The starting design was a 64-residue minibinder aimed at a nucleotide-diphospho-sugar transferase domain-containing protein from Enterobacterales. All structures and binding outcomes described here were computed rather than measured.

Target sequence: MYSPVFVSFFTGNWIYPQMAERLADSLDGLGLHHDIRGIESGDNWLANTRLKAGFIRQMLDVYPRIVWVDADSDIHKLPHMLLNFREDLFLRPHSTVPGRAWHVSVMGWSSNNRTKALCDDWSWFADAYGGTDEAAFDAVIRRHQMGLTIGSMPLEYHRLPHETAENVVITIGISKDSDKMRIKYGDGFK

Starting binder sequence: MEKKTFEEIKRIFTTDEVDKLSPEEIKELYQQLMGMLDEGNPEMYKVEELIQDLLLDKMDKLKR

Predicted structure:
């Protein structure tokens, strides 16, 4: 079984290339294979979040296993559970939002016909109807999940900025931390 | 289309008023609802799910 490839994309606007470089550096420091690509921005930030499904779909044609991470993520330790998952999907369950089942900022994907079909629907729904990547995923996963194996990722592997955890493996949305704000906005903001 | 309250969106999608809407109107109301979602009000997410199911049914038909 092959090690997964860590994948992400960034747009060329503002601080996003710097965040992607930081993510790549954290992956390199841990000896993890990755494929992080610059792509053209959509019309706005919300439109850019909807590009995720199409990008993941593309990566499933290239790699037998991938780990998606949002470009503003930081990997602190070797993520053993993400390296060893065998399920079609490896996701953190939502615990506090009543209309959402899964977080989508760190996702393990095995490449097969079932996961590709899910990604096709996710991409189509997001392109056609808009909304956030998470809302679109929640909509489509309800029609697919009975045919998929889904493993559960603990909070330490997907720690959101407002959450507290010991022994964090991956932090998400680093832009809300004061050091991360300097990376995100640069010294040129007054 | 004018901005609607949650109660107006709920009424539209829980009655046969939805049958009078164009695809673009359904999309706009979906986006309005997503912009007002409140974790303290689980009913909003149930209405979102109703709208999502309609959109998924249209998606399945368009793929044929």
């Amino acid at each position: 079984m092959y090690s997964p490839v860590f994948v992400s994309f960034f747009t060329g606007n503002w601080i996003y290339p710097q965040m992607a470089e930081r993510l790549a550096d954290s992956l390199d420091g841990l000896g993890l294979h990755h494929d992080i690509r610059g792509i053209e921005s959509g019309d706005n930030w919300l439109a850019n979040t909807r590009l995720k499904a199409g990008f993941i779909r593309q990566m499933l044609d290239v790699y037998p296993r991938i780990v998606w991470v949002d470009a503003d993520s930081d990997i602190h330790k070797l993520p053993h559970m993400l390296l060893n998952f065998r399920e079609d999907l490896f996701l953190r369950p939502h615990s506090t939002v009543p209309g959402r089942a899964w977080h989508v900022s760190v996702m393990g994907w095995s490449s097969n016909n079932r996961t590709k079909a899910l990604c096709d629907d996710w991409s189509w729904f997001a392109d056609a109807y808009g909304g956030t990547d998470e809302a679109a995923f929640d909509a489509v996963i309800r029609r697919h999940q009975m045919g998929l194996t889904i493993g559960s990722m603990p909070l330490e592997y997907h720690r959101l900025p407002h959450e507290t955890a010991e022994n964090v493996v991956i932090t998400i949305g680093i832009s809300k931390d004061s050091d991360k704000m300097r990376i995100k906005y640069g010294d040129g903001f007054k | 289309m004018e901005k609607k309250t949650f109660e107006e969106i709920k009424r539209i999608f829980t009655t046969d008023e939805v049958d009078k809407l164009s695809p673009e109107e359904i999309k706009e109301l979906y986006q309005q609802l997503m912009g007002m979602l409140d974790e303290g009000n689980p009913e909003m997410y149930k209405v979102e799910e109703l709208i999502q199911d309609l959109l998924l049914d249209k998606m399945d038909k368009l793929k044929r």

The binder sat on the target through its third and fourth helices. Its Y30, L55, L56, M59 and L62 covered a helical patch around target W124, F125 and Y129, while its E39, P42 and Y45 lay along the target loop from V97 to R100. Acidic side chains on helix 4 paired with target R100, R142 and R143.

## Mutant 1: position 60

The first mutation was D to Y at position 60, where the binder's aspartate had formed a salt bridge with target R143. Recognition of the target was predicted to improve, and the mutation was kept. The tyrosine packed against target R143 and D121 and hydrogen-bonded to the latter. Its longer reach probably repaid the lost charge pair.

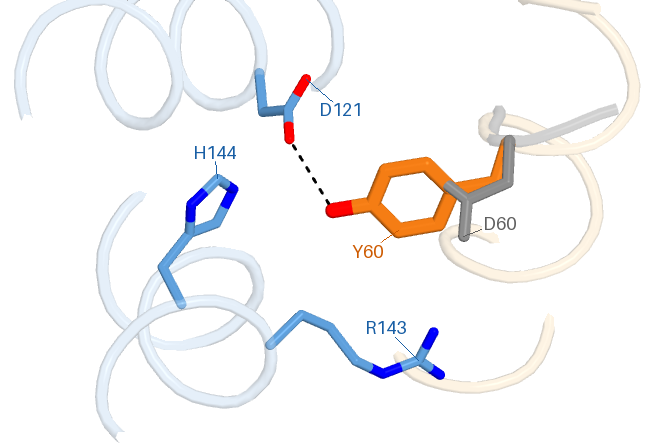
D to Y at position 60 beside target D121, R143 and H144, with the old side chain gray, the new one orange and target residues blue. Here and below, any dashes link polar atoms that lie close in one sampled model; the text goes by what most predictions agree on, which may be fewer bonds.

## Mutant 2: positions 27, 34 and 42

This mutant combined K to E at position 27, M to E at 34 and P to A at 42. The original residues had touched target A128 and Y129, G131, and P98, respectively. It was predicted to be far less able to bind than the best design so far, and was dropped. No reliable pose emerged. Placing two carboxylates against uncharged surface may have been costly, but the mutations were not tested separately.

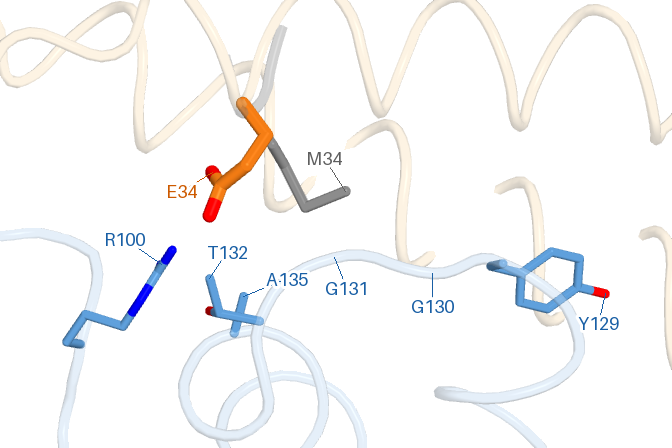
M to E at position 34, laid onto the earlier design's pose, near target R100, Y129 and G131.

## Mutant 3: position 55

Next came L to F at position 55, whose leucine had rested against target F125 and Y129. The target was expected to be bound far worse than by the best design so far, so leucine stayed. The binder could not be placed with confidence. Phenylalanine is also hydrophobic, so this site probably selects for shape as well as nonpolar character.

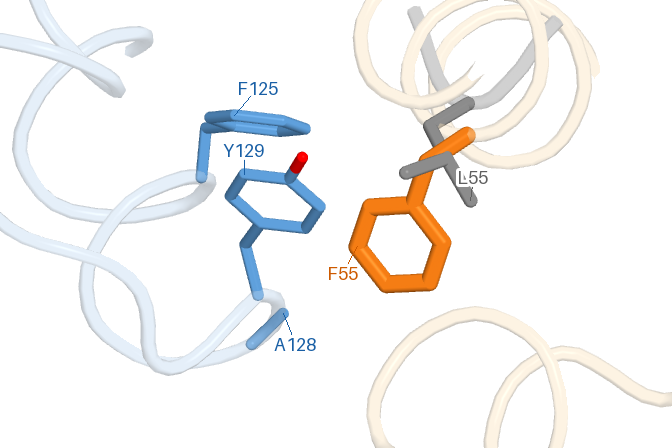
L to F at position 55, with target F125, A128 and Y129.

## Mutant 4: positions 28, 34 and 49

Here the mutations were E to S at position 28, M to Q at 34 and E to K at 49. Binder E28 had made no lasting contact, M34 had touched target G131, and E49 had paired with target R142. Together they rendered the binder more potent in the prediction, and all three were carried forward.

S28 stayed clear of the target, and Q34 still touched G131. K49 packed against target G99 and R142, putting two positive charges close together. The contacts do not readily explain the gain, and no one mutation can take the credit.

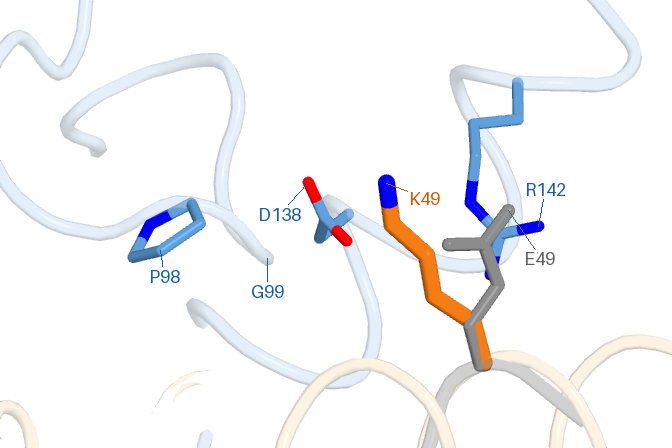
E to K at position 49, with target P98, G99, D138 and R142.

## Mutant 5: positions 45, 55 and 63

This mutant carried Y to H at position 45, L to E at 55 and K to L at 63. The tyrosine had lain on target V97, G99 and R100, the leucine on F125 and Y129, and the lysine had paired with D121. Predicted affinity fell sharply, and the mutant was discarded. Its pose was uncertain. Burying a charge against aromatic rings is a plausible cause, although the other mutations may have contributed.

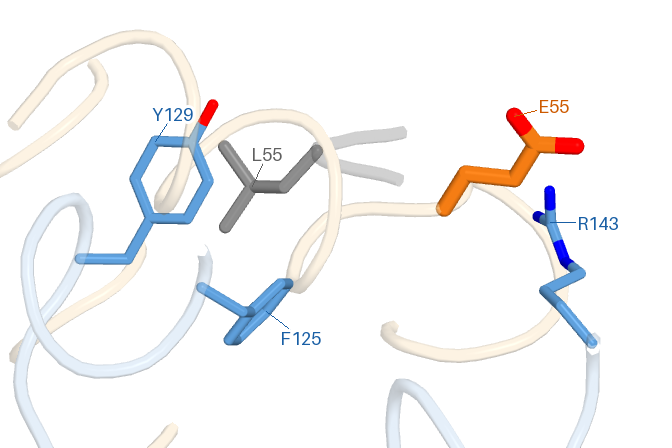
L to E at position 55, laid onto the earlier design's pose, with target F125, Y129 and R143.

## Mutant 6: positions 30, 56 and 57

The mutations were Y to N at position 30, L to I at 56 and D to L at 57. Binder Y30 had covered target F125 and Y129; L56 had nestled among F125, A139, V140 and R143; D57 had paired with R143. Recognition was predicted to deteriorate greatly, and none was kept. No dependable pose was found. Removing a ring and a charge while reshaping a packed side chain could each have hurt.

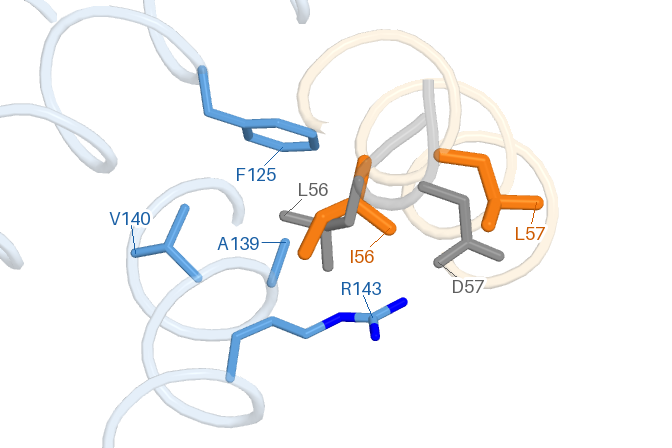
L to I at position 56 and D to L at 57, with target F125, A139, V140 and R143.

## Mutant 7: positions 30, 49 and 55

This set was Y to F at position 30, K to A at 49 and L to F at 55. Binder Y30 and L55 had shared target F125 and Y129, while K49 had touched G99 and R142. The mutant was modelled as much less able to bind and was rejected, with its placement unresolved. Phenylalanine at 55 had done similar damage alone, so little can be inferred about the other two.

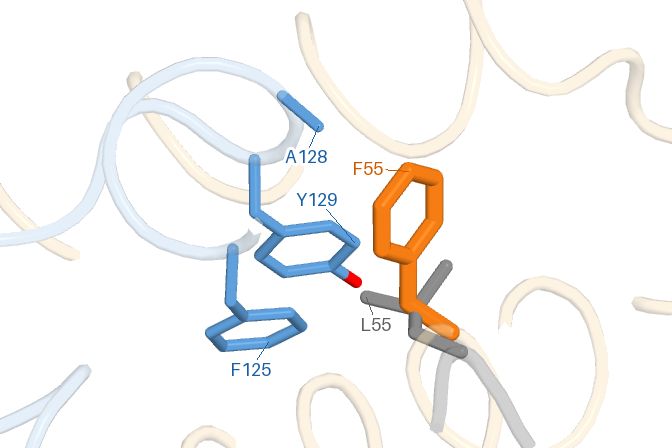
L to F at position 55, alongside target F125, A128 and Y129.

## Mutant 8: positions 27, 37 and 45

Three aromatics went in: K to Y at position 27, L to W at 37 and Y to W at 45. The lysine had touched target Y129 and hydrogen-bonded to the A128 backbone, the leucine had grazed R100, and the tyrosine had lain along V97, G99 and R100. Binding was expected to be far worse than for the best design so far, which stood.

Binder Y27 still touched target Y129 but lacked the hydrogen bond, and W37 merely brushed R100. W45 traded target V97 for P98, and binder E39 also lost V97. The added bulk may have disturbed the fit along that loop.

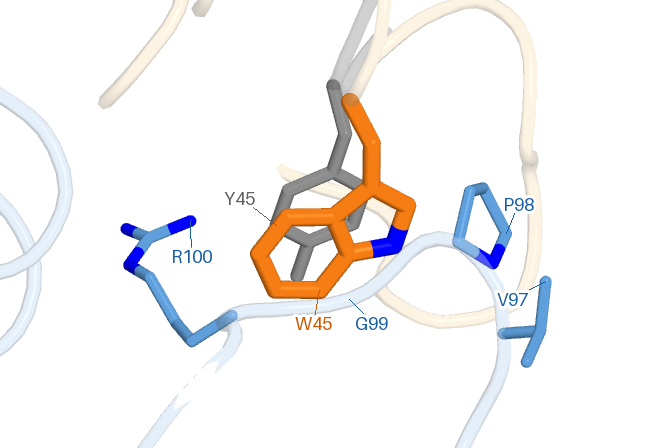
Y to W at position 45, with target V97, P98, G99 and R100.

## Mutant 9: positions 31, 52 and 60

This mutant had Q to M at position 31, Q to H at 52 and Y to R at 60. Each original residue had made hydrogen bonds to the target: Q31 to the Y129 backbone, Q52 to the A135 backbone and R142, and Y60 to D121 and H144. The mutations rendered the binder far less potent in the model and were abandoned. With no trustworthy pose, disruption of those bonds is only a likely explanation.

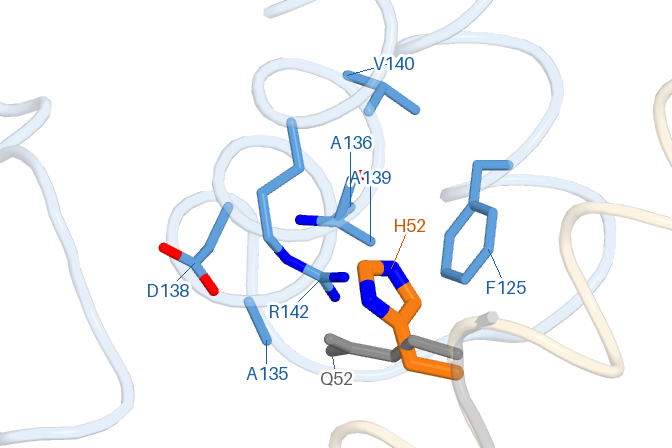
Q to H at position 52, laid onto the earlier design's pose, with target F125, A135, A139 and R142.

## Mutant 10: positions 55 and 56

The changes were L to Y at position 55 and L to T at 56, neighbors that had together covered target F125, Y129, A139, V140 and R143. Computed affinity was greatly lowered, and both leucines stayed. No convincing pose emerged. Tyrosine probably shared phenylalanine's poor fit, while the smaller, polar threonine may have left a gap.

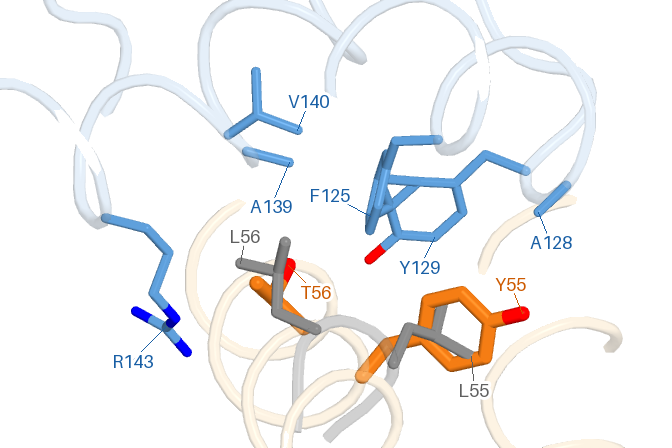
L to Y at position 55 and L to T at 56, with target F125, Y129, A139 and V140.

## Mutant 11: positions 39 and 58

This mutant paired E to V at position 39 with K to I at 58. The glutamate, in a binder loop, had touched target V97, and the lysine had made no persistent contact. Recognition was predicted to improve, and both mutations were carried forward.

V39 packed among target V97, Y185, G188 and F189, and its backbone hydrogen-bonded to that of Y185. I58 only grazed target Y129. A small nonpolar residue plausibly suited the cluster around position 39 better than a charged one, though valine was never tested alone.

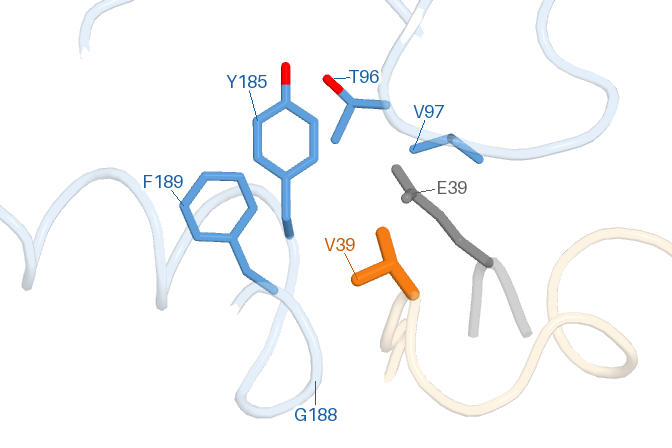
E to V at position 39, with target T96, V97, Y185, G188 and F189.

## Mutant 12: positions 45, 58 and 59

The mutations were Y to N at position 45, I to V at 58 and M to Q at 59. The tyrosine had packed on target V97 and R100, the isoleucine had brushed Y129, and the methionine had lain across D121, W124 and F125. The mutant was predicted to be far less able to bind and was set aside. Its pose was unreliable, perhaps because polar amides replaced packing side chains at two separate patches.

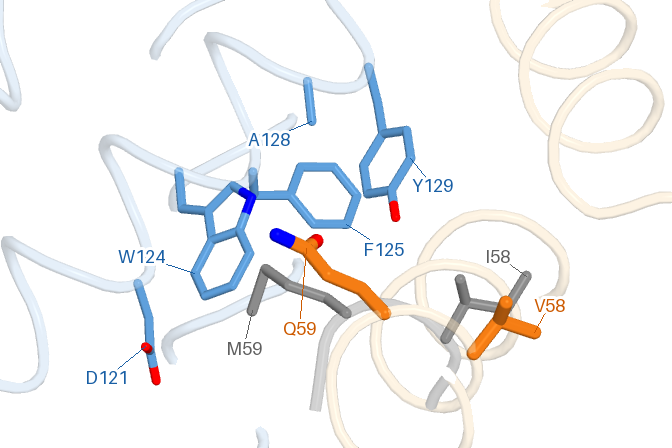
M to Q at position 59 and I to V at 58, laid onto the earlier design's pose, with target D121, W124, F125 and Y129.

## Mutant 13: positions 34, 55 and 58

This one brought Q to R at position 34, L to Q at 55 and I to L at 58. The old residues had touched target G131, F125 and Y129, and the edge of Y129, respectively. The target was expected to be bound much worse than by the best design so far, so nothing was kept.

R34 hydrogen-bonded to the target I183 backbone but approached the like-charged R100. Q55 still met both target rings, while L58 made no lasting contact. Binder Y30, Q31 and V39 lost contacts too, suggesting that repulsion or poorer packing had shifted the interface.

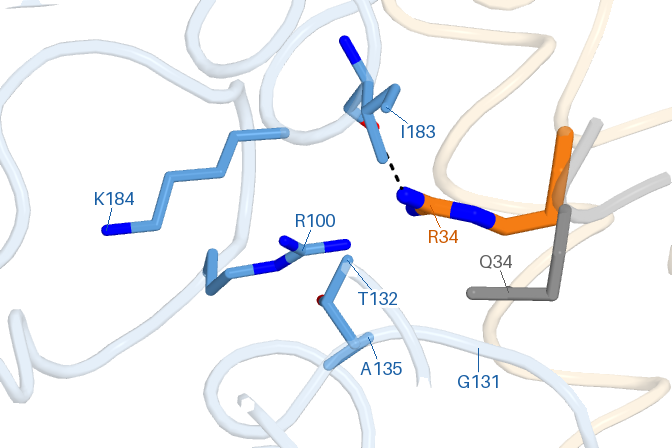
Q to R at position 34, with target R100, G131, I183 and K184.

## Mutant 14: position 59

The sole mutation was M to I at position 59, where methionine had spanned target D121, W124 and F125. It rendered the binder far less potent in the prediction and was dropped. Isoleucine kept target W124 and F125 but exchanged D121 for Y129. Farther away, binder K49 lost a salt bridge it had by then formed with target D138. The shorter, branched side chain may have reseated helix 4.

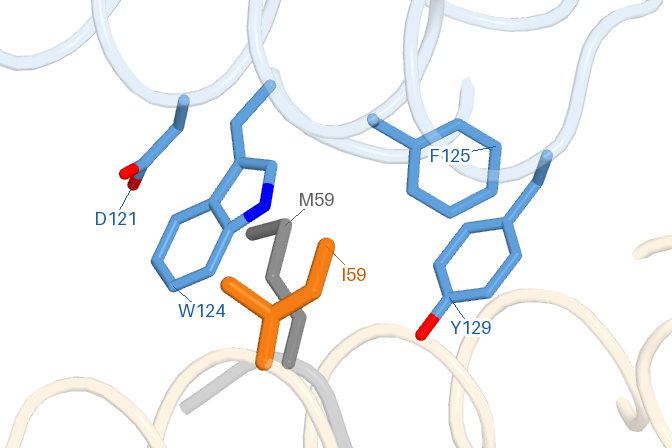
M to I at position 59, with target D121, W124, F125 and Y129.

## Mutant 15: position 37

Next was L to M at position 37, a loop residue that had skimmed target R100, Y185 and G186. Predicted affinity was neither appreciably raised nor lowered, and leucine was retained. Methionine made no persistent contact, suggesting that leucine's light touches contributed little.

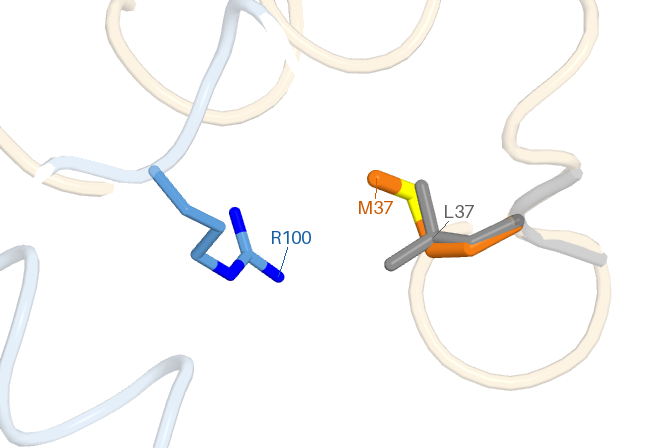
L to M at position 37, near target R100.

## Mutant 16: positions 49, 53 and 59

This mutant combined K to R at position 49, D to E at 53 and M to I at 59. The lysine had engaged target G99, D138 and R142, the aspartate R142 and R143, and the methionine D121, W124 and F125. Recognition was predicted to deteriorate sharply, and the mutant was rejected.

E53 preserved the salt bridges, but R49 retained only target R142, and I59 again shifted toward Y129. Binder V39 lost target V97, and Y60 stopped packing on D121. Isoleucine at 59 could account for the drop by itself.

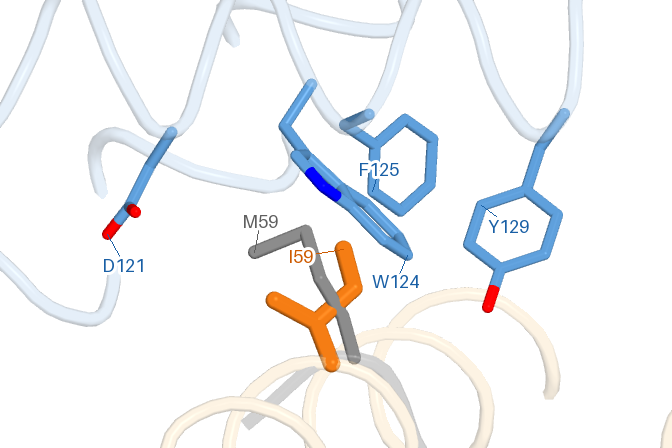
M to I at position 59, beside target D121, W124, F125 and Y129.

## The final design

The best design overall was mutant 11, predicted with a confident interface to bind far better than the start. It carried E to S at position 28, M to Q at 34, E to V at 39, E to K at 49, K to I at 58 and D to Y at 60. Its D38 also hydrogen-bonded to the backbone of target D187 and G188.

Final binder sequence: MEKKTFEEIKRIFTTDEVDKLSPEEIKSLYQQLQGMLDVGNPEMYKVEKLIQDLLLDIMYKLKR

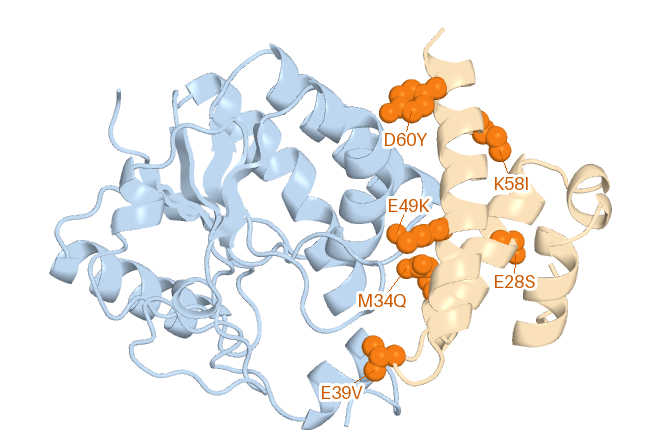
The final complex, with the target pale blue, the binder pale orange and side chains that differ from the start as orange spheres.

## What this target wants

The predictions favor flexible, nonpolar side chains of the right shape against target W124, F125 and Y129: leucine at binder position 55 and methionine at 59. Tyrosine at 60 is favored over aspartate for spanning target D121 and R143. A small hydrophobic residue at 39 appears to suit target V97, Y185 and F189, whereas 37 tolerates methionine.

On less direct evidence from combined mutations, they favor keeping the binder's Y30, Y45 and L56 for packing, and K27, Q31 and Q52 for backbone hydrogen bonds. The best model also placed acids at binder 48, 53 and 57 against the target's arginines, and lysines at 49 and 63 against its aspartates.

The clearest things to avoid are phenylalanine at binder 55 and isoleucine at 59. Every other replacement tried at 45, 55, 56 or 59 also belonged to a mutant predicted to bind far worse.